# Design review: a nanobody against a polymerase nucleotidyl transferase domain-containing protein

Target sequence: MERKNHIVLPKDKIAEFCKRHHIRKLSLFGSCLHGDFGPESDIDLLVEFEPEHIPGLITLSGMEIELSEIIGRNVDLRTPEDLSRYFRKEVVESAEVQYVQ

Starting nanobody (VHH): QWQLVESGGGLVQAGGSLRLSCTASGFSVSTADMGWYRQTAGNEREWVAFIFSGGVLLYADSVKGRFTISRDNAKNTVYLQMNSLKPEDTAVYYCAASFHRPDRGKGPPEEYWGQGTPVTVSS

Predicted complex (target, then binder):
């Protein structure tokens, strides 16, 4: 059986956003990949930045807002370091890549 | 010493306009991601408008079409032009900035908040 809820992001706008913000890789994870995703659900995105360009909380919050406007849904940005170490490997390995440098 | 100083707040009647200024010292606004936030008594600080160093602008839905954020590099200042003010815009307005030093690309970013400037919109 195919995945029940599948979201398709605007590829060109995502790539432009990632280039501007020095993102190496951006991936979908969480409820958008599972059967509990609905029309009001937040989009969970896993973000990996270029090592020399790690943003602070103010900038990261701005990125969430900008991505939410691009996608048309509320976005929650997480880094791999924000994930529980007990599930980090599984989440990173199962995430659906949207952009990679 | 890095600082952000807000000014331009005050009392205005509904329908009026104010321009807030946020002047930076010690760093250039052209290299920073900067934003305006507001807070009413007993509530969390609410994002209002944001400008990335690359020039992309963002606005909260509640202020779109009424507020404009802009940057003047020569004065090292970010502005919030507030038009068509409503009583619900009454708050203390804060400026915030985040930037990486070019000479310290490996360190955490520098983040600063101003002291706030109060805005009161009377009905």

The target is a polymerase nucleotidyl transferase domain-containing protein, or possibly one domain of it. The site consists of a target loop, P51 to G56, and the helical stretch that follows, which presents I58, T59, G62, M63, I65, E66 and E69. Target R20 and H21 lie alongside on another helix. The binder meets this surface with its three CDR loops and several framework residues.

All structures and binding effects here are computed, and none of the nanobodies has been made or assayed. Numbering is sequential along each chain and follows no antibody scheme. Each trial modifies the baseline, the best design so far, and is compared with it.

## 1. K to R at position 106

Binder K106, in CDR3, only grazes target E52. With arginine in its place, the design ranks worse and has no reliable pose. The substitution keeps the positive charge, and so marginal a contact does not explain the result. The starting design remains the baseline.

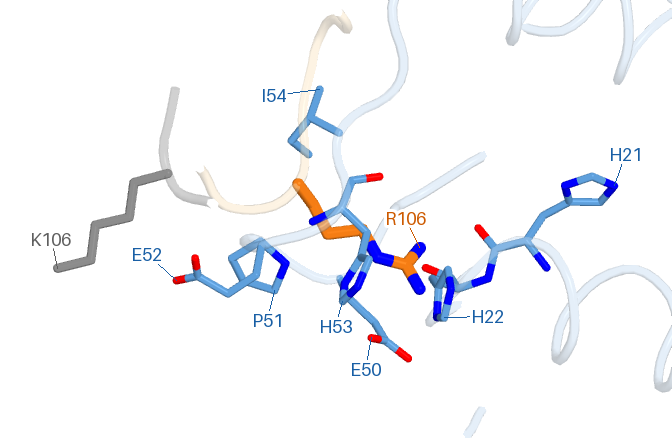
K to R at position 106 is overlaid on the baseline pose near target P51, E52 and H53, with the old side chain gray, the new one orange and target residues blue. Throughout, dashed lines are the polar contacts of just the one model drawn; the text follows the consensus of the predictions, so the two can differ.

## 2. L to D at position 58

In CDR2, binder L58 rests against I65 and E66 of the target helix. Aspartate is predicted to diminish binding sharply, and the binder cannot be placed with confidence. The substitution probably gives up hydrophobic contact with target I65 while bringing a negative charge close to target E66 and E69. Leucine stays.

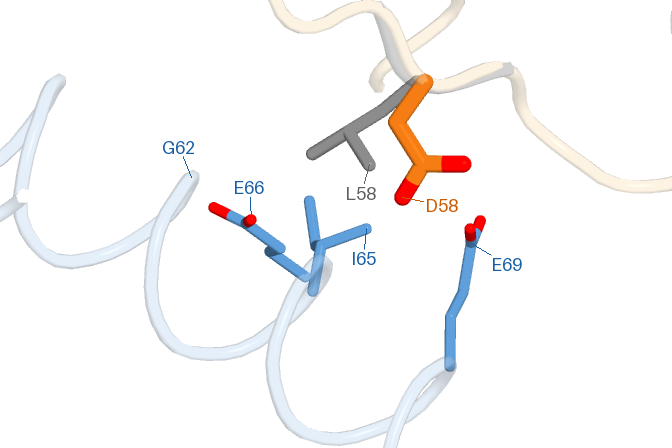
L to D at position 58 is overlaid on the baseline pose beside target I65, E66 and E69.

## 3. H to N at position 100

Binder H100, in CDR3, forms a hydrogen bond with the backbone of target I54. The asparagine variant comes out about level in the prediction, so the baseline keeps histidine. N100 makes no lasting target contact, and binder W113 also loses its contact with target I58. Both interactions appear dispensable in this setting.

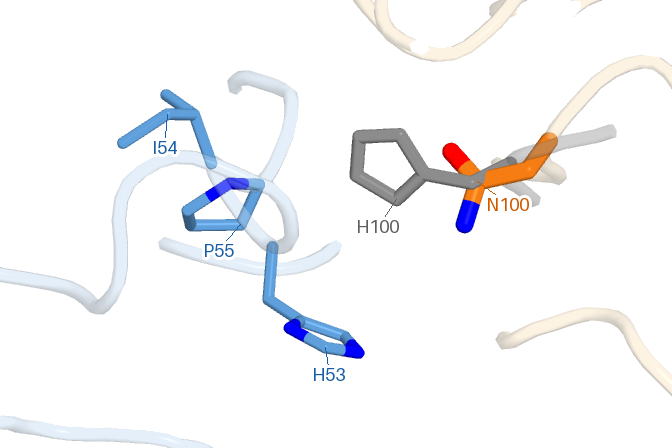
H to N at position 100 appears with target H53, I54 and P55.

## 4. F to G at position 52

The ring of binder F52, in CDR2, lies across target H21, G62, M63 and E66. Replacing it with glycine makes the modelled interface deteriorate severely, leaving no trustworthy pose. Target G62 has no side chain, so the ring likely fills a hollow that glycine would leave empty. Added flexibility in CDR2 may also contribute. F52 is retained.

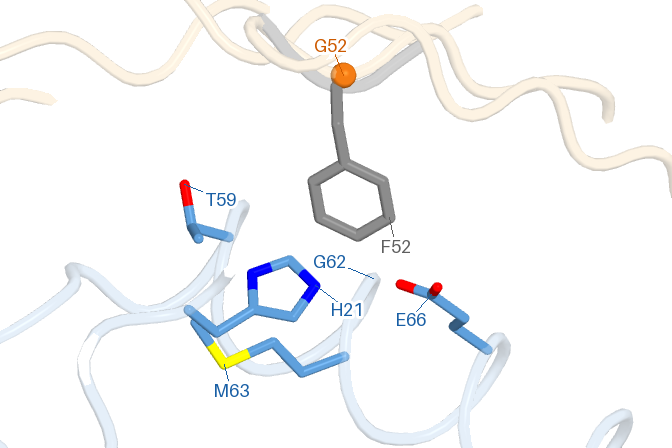
F to G at position 52 is superimposed on the baseline pose among target H21, G62, M63 and E66.

## 5. L to I at position 58

This substitution exchanges binder L58, which touches target I65 and E66, for its isomer. The variant is predicted to bind worse and is set aside, its placement uncertain. Size and hydrophobicity hardly change, which points to shape: isoleucine branches nearer the backbone and may fit less closely against the target helix.

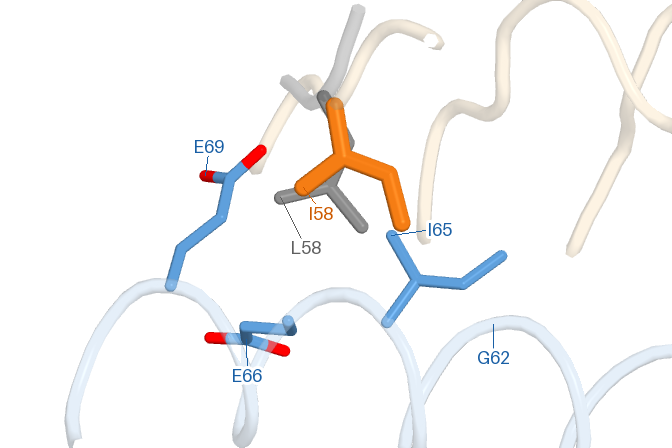
L to I at position 58 is shown with target G62, I65, E66 and E69.

## 6. F to G at position 52 and H to F at position 100

Binder F52 covers the patch around target G62 and M63, while binder H100 hydrogen-bonds to the target I54 backbone. Changed together, they put the design far behind in the prediction, without a dependable pose, and neither substitution is kept. Glycine at 52 carries a large penalty alone in trial 4 and could account for this. The effect of phenylalanine at 100 cannot be separated out.

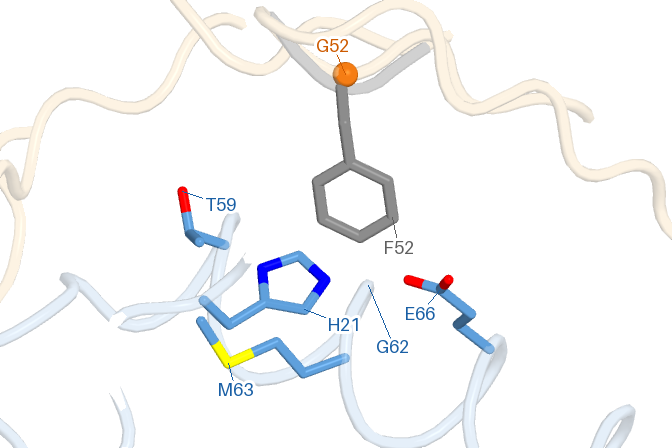
F to G at position 52, one of the paired substitutions, is overlaid on the baseline pose near target H21, G62 and M63.

## 7. E to L at position 111

Binder E111, in CDR3, touches target G56 and I58 and hydrogen-bonds to the backbone of target L57 and I58. Leucine ranks far worse, with no convincing docked arrangement, and is dropped. The first turn of a helix exposes backbone NH groups and carries a partial positive charge, so these surroundings plausibly suit a carboxylate better than a hydrocarbon.

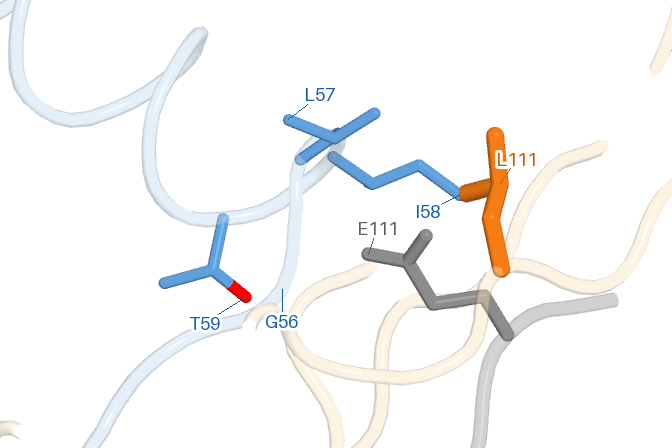
E to L at position 111 is placed on the baseline pose beside target G56, L57, I58 and T59.

## 8. F to Y at position 50 and L to D at position 58

Both positions belong to CDR2, where binder F50 meets target I58 and G62, and binder L58 meets target I65 and E66. The pair is predicted to diminish binding greatly and is not carried forward. No clear pose emerges. Aspartate at 58 is enough for a large loss in trial 2, so this result says little about tyrosine at 50.

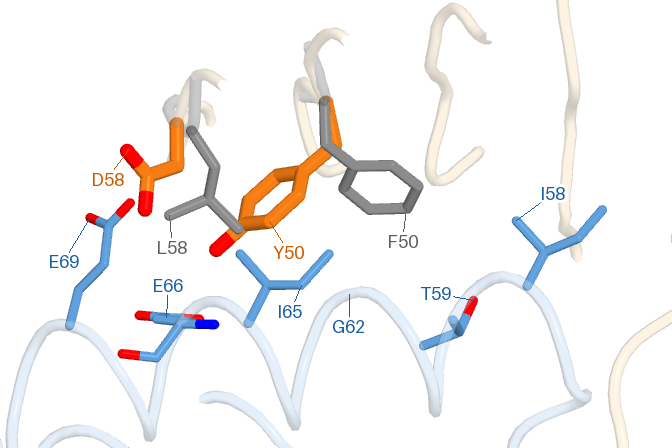
F to Y at position 50 and L to D at position 58 are overlaid on the baseline pose along target I58, G62, I65 and E66.

## 9. L to F at position 58

An aromatic ring replaces the binder leucine that lies against target I65 and E66. This design comes out behind in the prediction, and its pose is unreliable. Phenylalanine is hydrophobic too, but its larger, flat side chain probably fits the space less well. The baseline is unchanged.

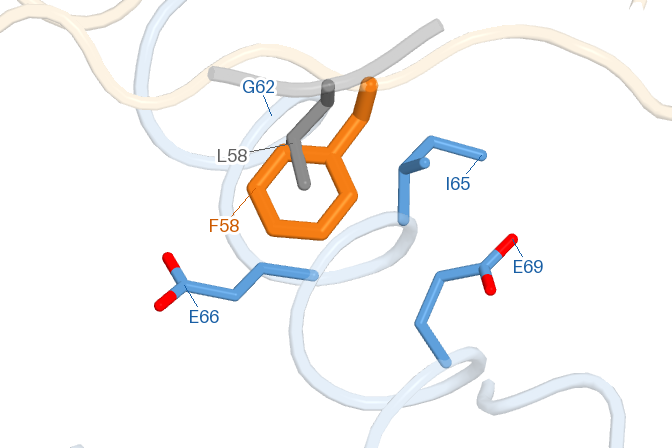
L to F at position 58 is drawn next to target G62, I65, E66 and E69.

## 10. F to L at position 50

Binder F50 sits against target I58 and G62. With leucine there, the design is predicted to bind far worse and has no well-defined position on the target. The smaller side chain may be unable to both cover target I58 and reach the helix surface at G62. Phenylalanine stays.

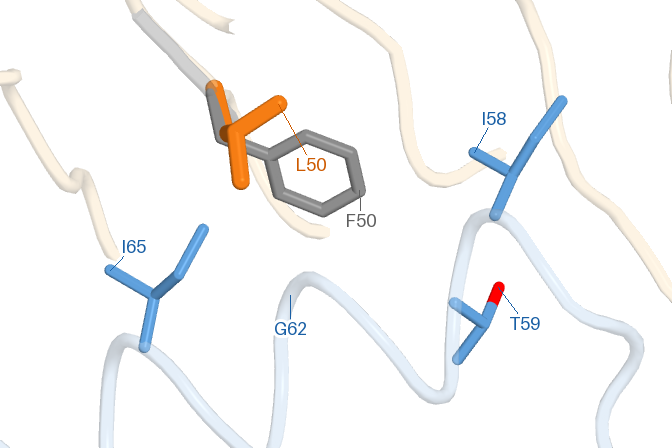
F to L at position 50 is superimposed on the baseline pose near target I58, T59, G62 and I65.

## 11. S to E at position 98

Binder S98, in CDR3, touches target I58 and hydrogen-bonds to target T59. Glutamate is predicted to boost binding, and this variant becomes the baseline.

E98 nestles against target G56, I58 and T59, hydrogen-bonds to the backbone of each, and keeps a hydrogen bond to the T59 side chain. Meanwhile, binder E111 gives up its contact with target G56 and its bonds to the backbone of target L57 and I58. The longer side chain at 98 seems to take over the capping of the helix's first turn, with a gain that outweighs those losses.

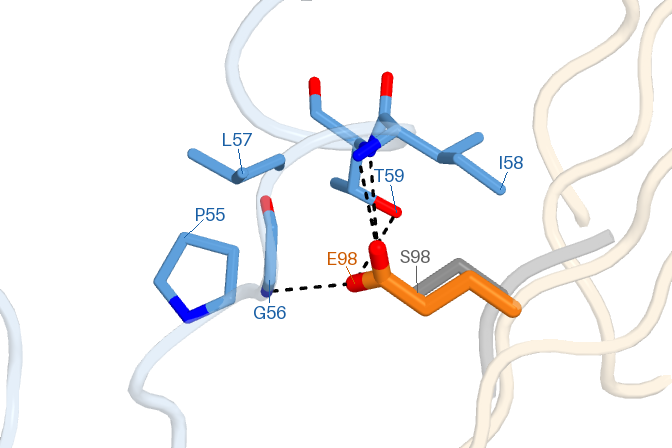
S to E at position 98 is shown with target P55 through T59.

## 12. G to R at position 105 and K to N at position 106

In the baseline's CDR3, G105 just brushes target E52, and K106 now has no persistent target contact. The modelled interface improves with the two substitutions, and both are carried forward. R105 forms a salt bridge with target E52, while N106 rests against the same residue. Either contact, or a change in the loop's preferred shape, could be responsible, and this trial cannot distinguish them.

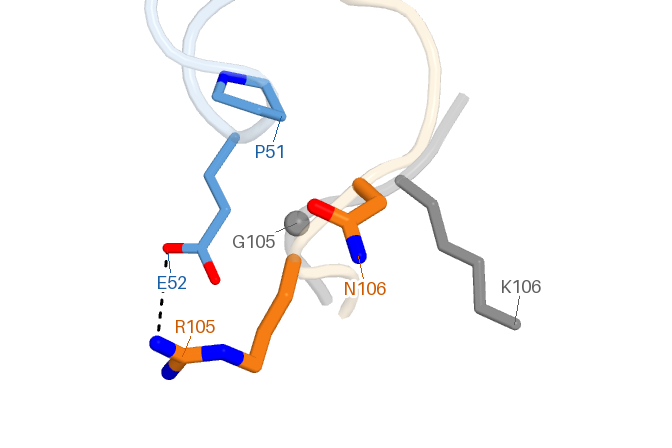
G to R at position 105 and K to N at position 106 appear beside target P51 and E52.

## 13. L to I at position 57

Binder L57, in CDR2, makes no consistent contact with the target. Isoleucine ranks better and joins the baseline. It has no stable target contact either, so the contacts leave the gain unexplained. An indirect effect on CDR2 and the neighbouring binder L58 is one possibility.

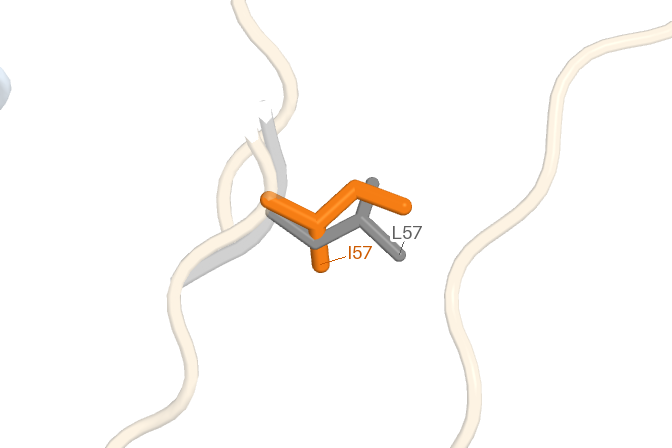
L to I at binder position 57 is shown with no target residue near enough to draw.

## 14. E to T at position 98

Binder E98 holds target G56, I58 and T59 through close contact and hydrogen bonds. Threonine comes out far behind in the prediction. The binder adopts a different pose, in which T98 has no regular partner on the target. Threonine is probably too short to cap the helix as glutamate does, and it lacks the charge. E98 is kept.

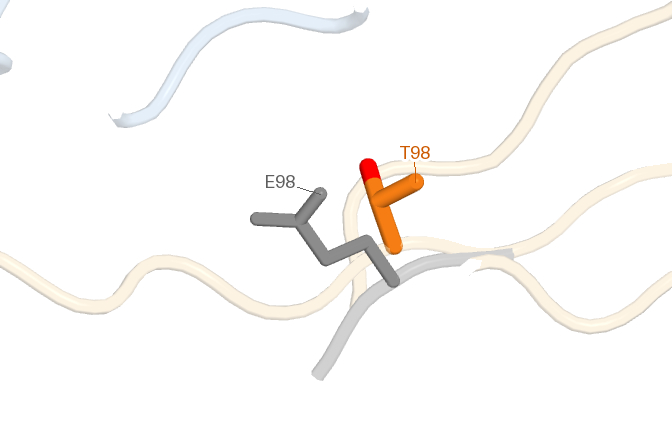
E to T at position 98 is shown with the baseline binder laid onto the variant's pose and no target residue close enough to draw.

## 15. F to V at position 52

Valine puts a small hydrophobic side chain where binder F52 spans target H21, G62, M63 and E66. The modelled interface deteriorates markedly, and no credible pose remains. Taken with the glycine variant, this suggests that the patch needs the reach and breadth of a ring. The baseline retains F52.

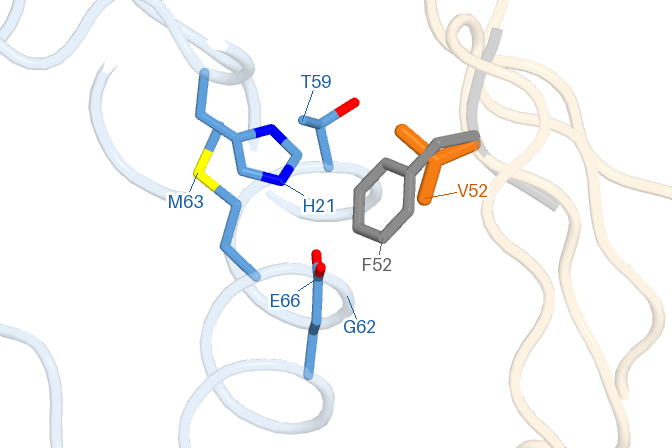
F to V at position 52 is overlaid on the baseline pose among target H21, G62, M63 and E66.

## 16. L to Y at position 58

In this baseline, binder L58 touches target G62 as well as I65 and E66. The tyrosine variant is predicted to bind far worse, cannot be docked reliably and is discarded. Its ring may crowd the helix, as proposed for phenylalanine, and its hydroxyl may be costly to bury. The two aromatic variants come from different baselines, however, so they do not isolate the hydroxyl's effect.

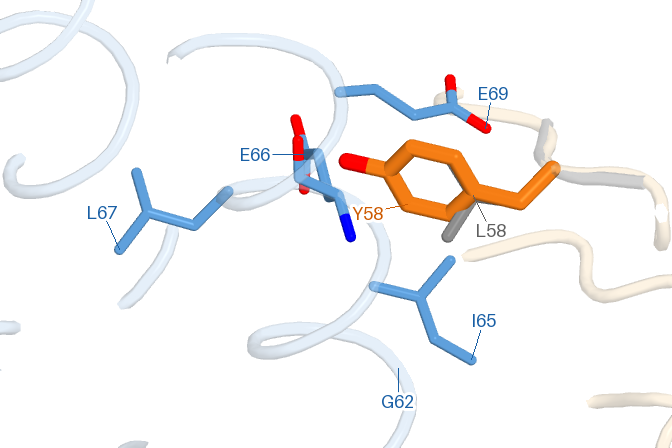
L to Y at position 58 is placed on the baseline pose beside target G62, I65, E66 and E69.

## 17. R to I at position 105

Binder R105 forms a salt bridge with target E52. Isoleucine leaves predicted binding essentially unchanged, and arginine stays in the baseline. I105 has no sustained target contact, so the salt bridge appears to add little, as is common for charge pairs exposed to water. The gain in trial 12 may instead come from the substitution at 106 or from replacing a flexible glycine.

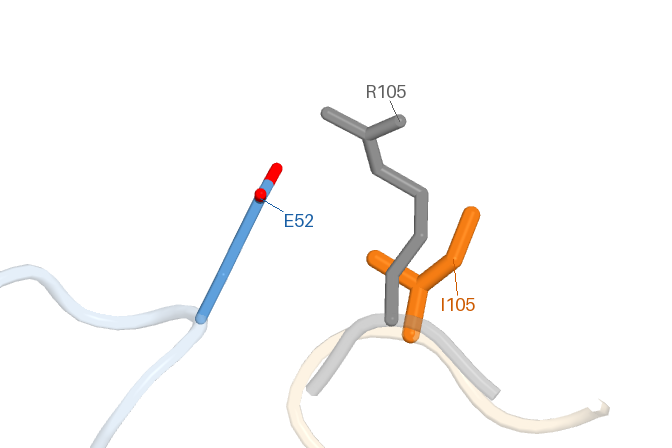
R to I at position 105 is drawn with target E52.

## 18. E to I at position 111

With E98 in place, binder E111 touches only target I58. Isoleucine ranks far worse and is not adopted. The binder shifts to another pose, where I111 lies against target Y86, outside the original site. Both leucine and isoleucine are thus disfavored here, whether or not the glutamate they replace bonds to the target backbone. Its charge or polarity near the helix start may matter more than its direct contacts suggest.

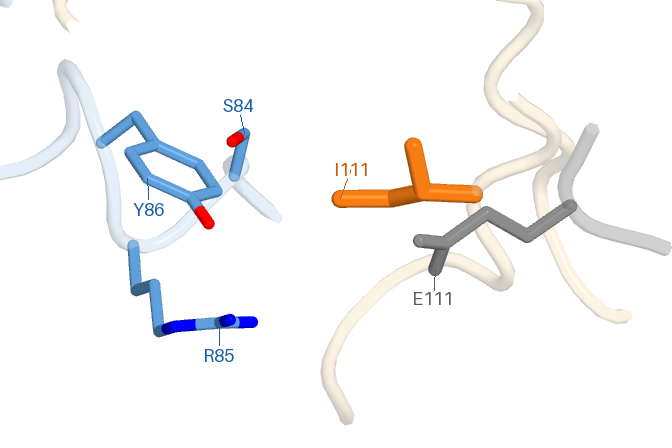
E to I at position 111 is shown near target S84, R85 and Y86, with the baseline binder laid onto the variant's pose.

## The best design and what the target wants

The best design overall is: QWQLVESGGGLVQAGGSLRLSCTASGFSVSTADMGWYRQTAGNEREWVAFIFSGGVILYADSVKGRFTISRDNAKNTVYLQMNSLKPEDTAVYYCAAEFHRPDRRNGPPEEYWGQGTPVTVSS

It carries L to I at position 57, S to E at position 98, G to R at position 105 and K to N at position 106. It ranks far better than the start, and its interface is predicted with confidence.

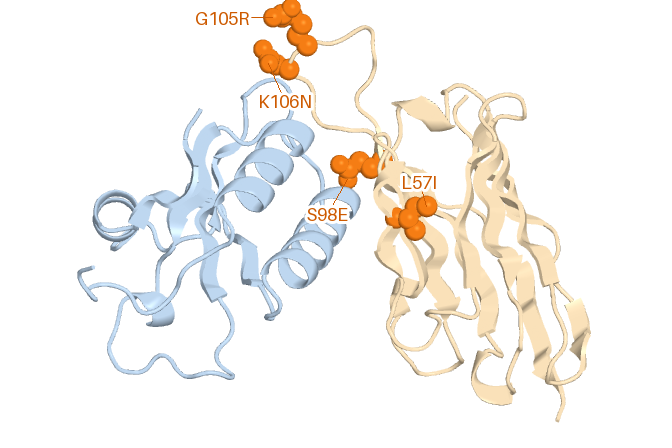
The whole final complex shows the target in pale blue and the binder in pale orange, with side chains that differ from the start as orange spheres.

The predictions favor a binder that lays closely fitting hydrophobic side chains along the target helix and offers acidic ones near its first turn. In CDR2, that means phenylalanine at 50 and 52, around target G62, and leucine at 58, against target I65 and E66. In CDR3, it means glutamate at 98, reaching the backbone of target G56, I58 and T59, and another glutamate at 111.

The edge of the site looks more tolerant, since binder positions 100 and 105 each accept a substitution that removes their contact. Isoleucine at binder 57 is favored for unclear reasons, and N106 is supported only together with R105. Binder D33, W47 and K64 contact target T59, I65 and E69 respectively, but their importance is untested.

The predictions argue against smaller side chains at binder 50 or 52, against aspartate, isoleucine or aromatic rings at 58, and against threonine at 98, arginine at 106 and aliphatic side chains at 111.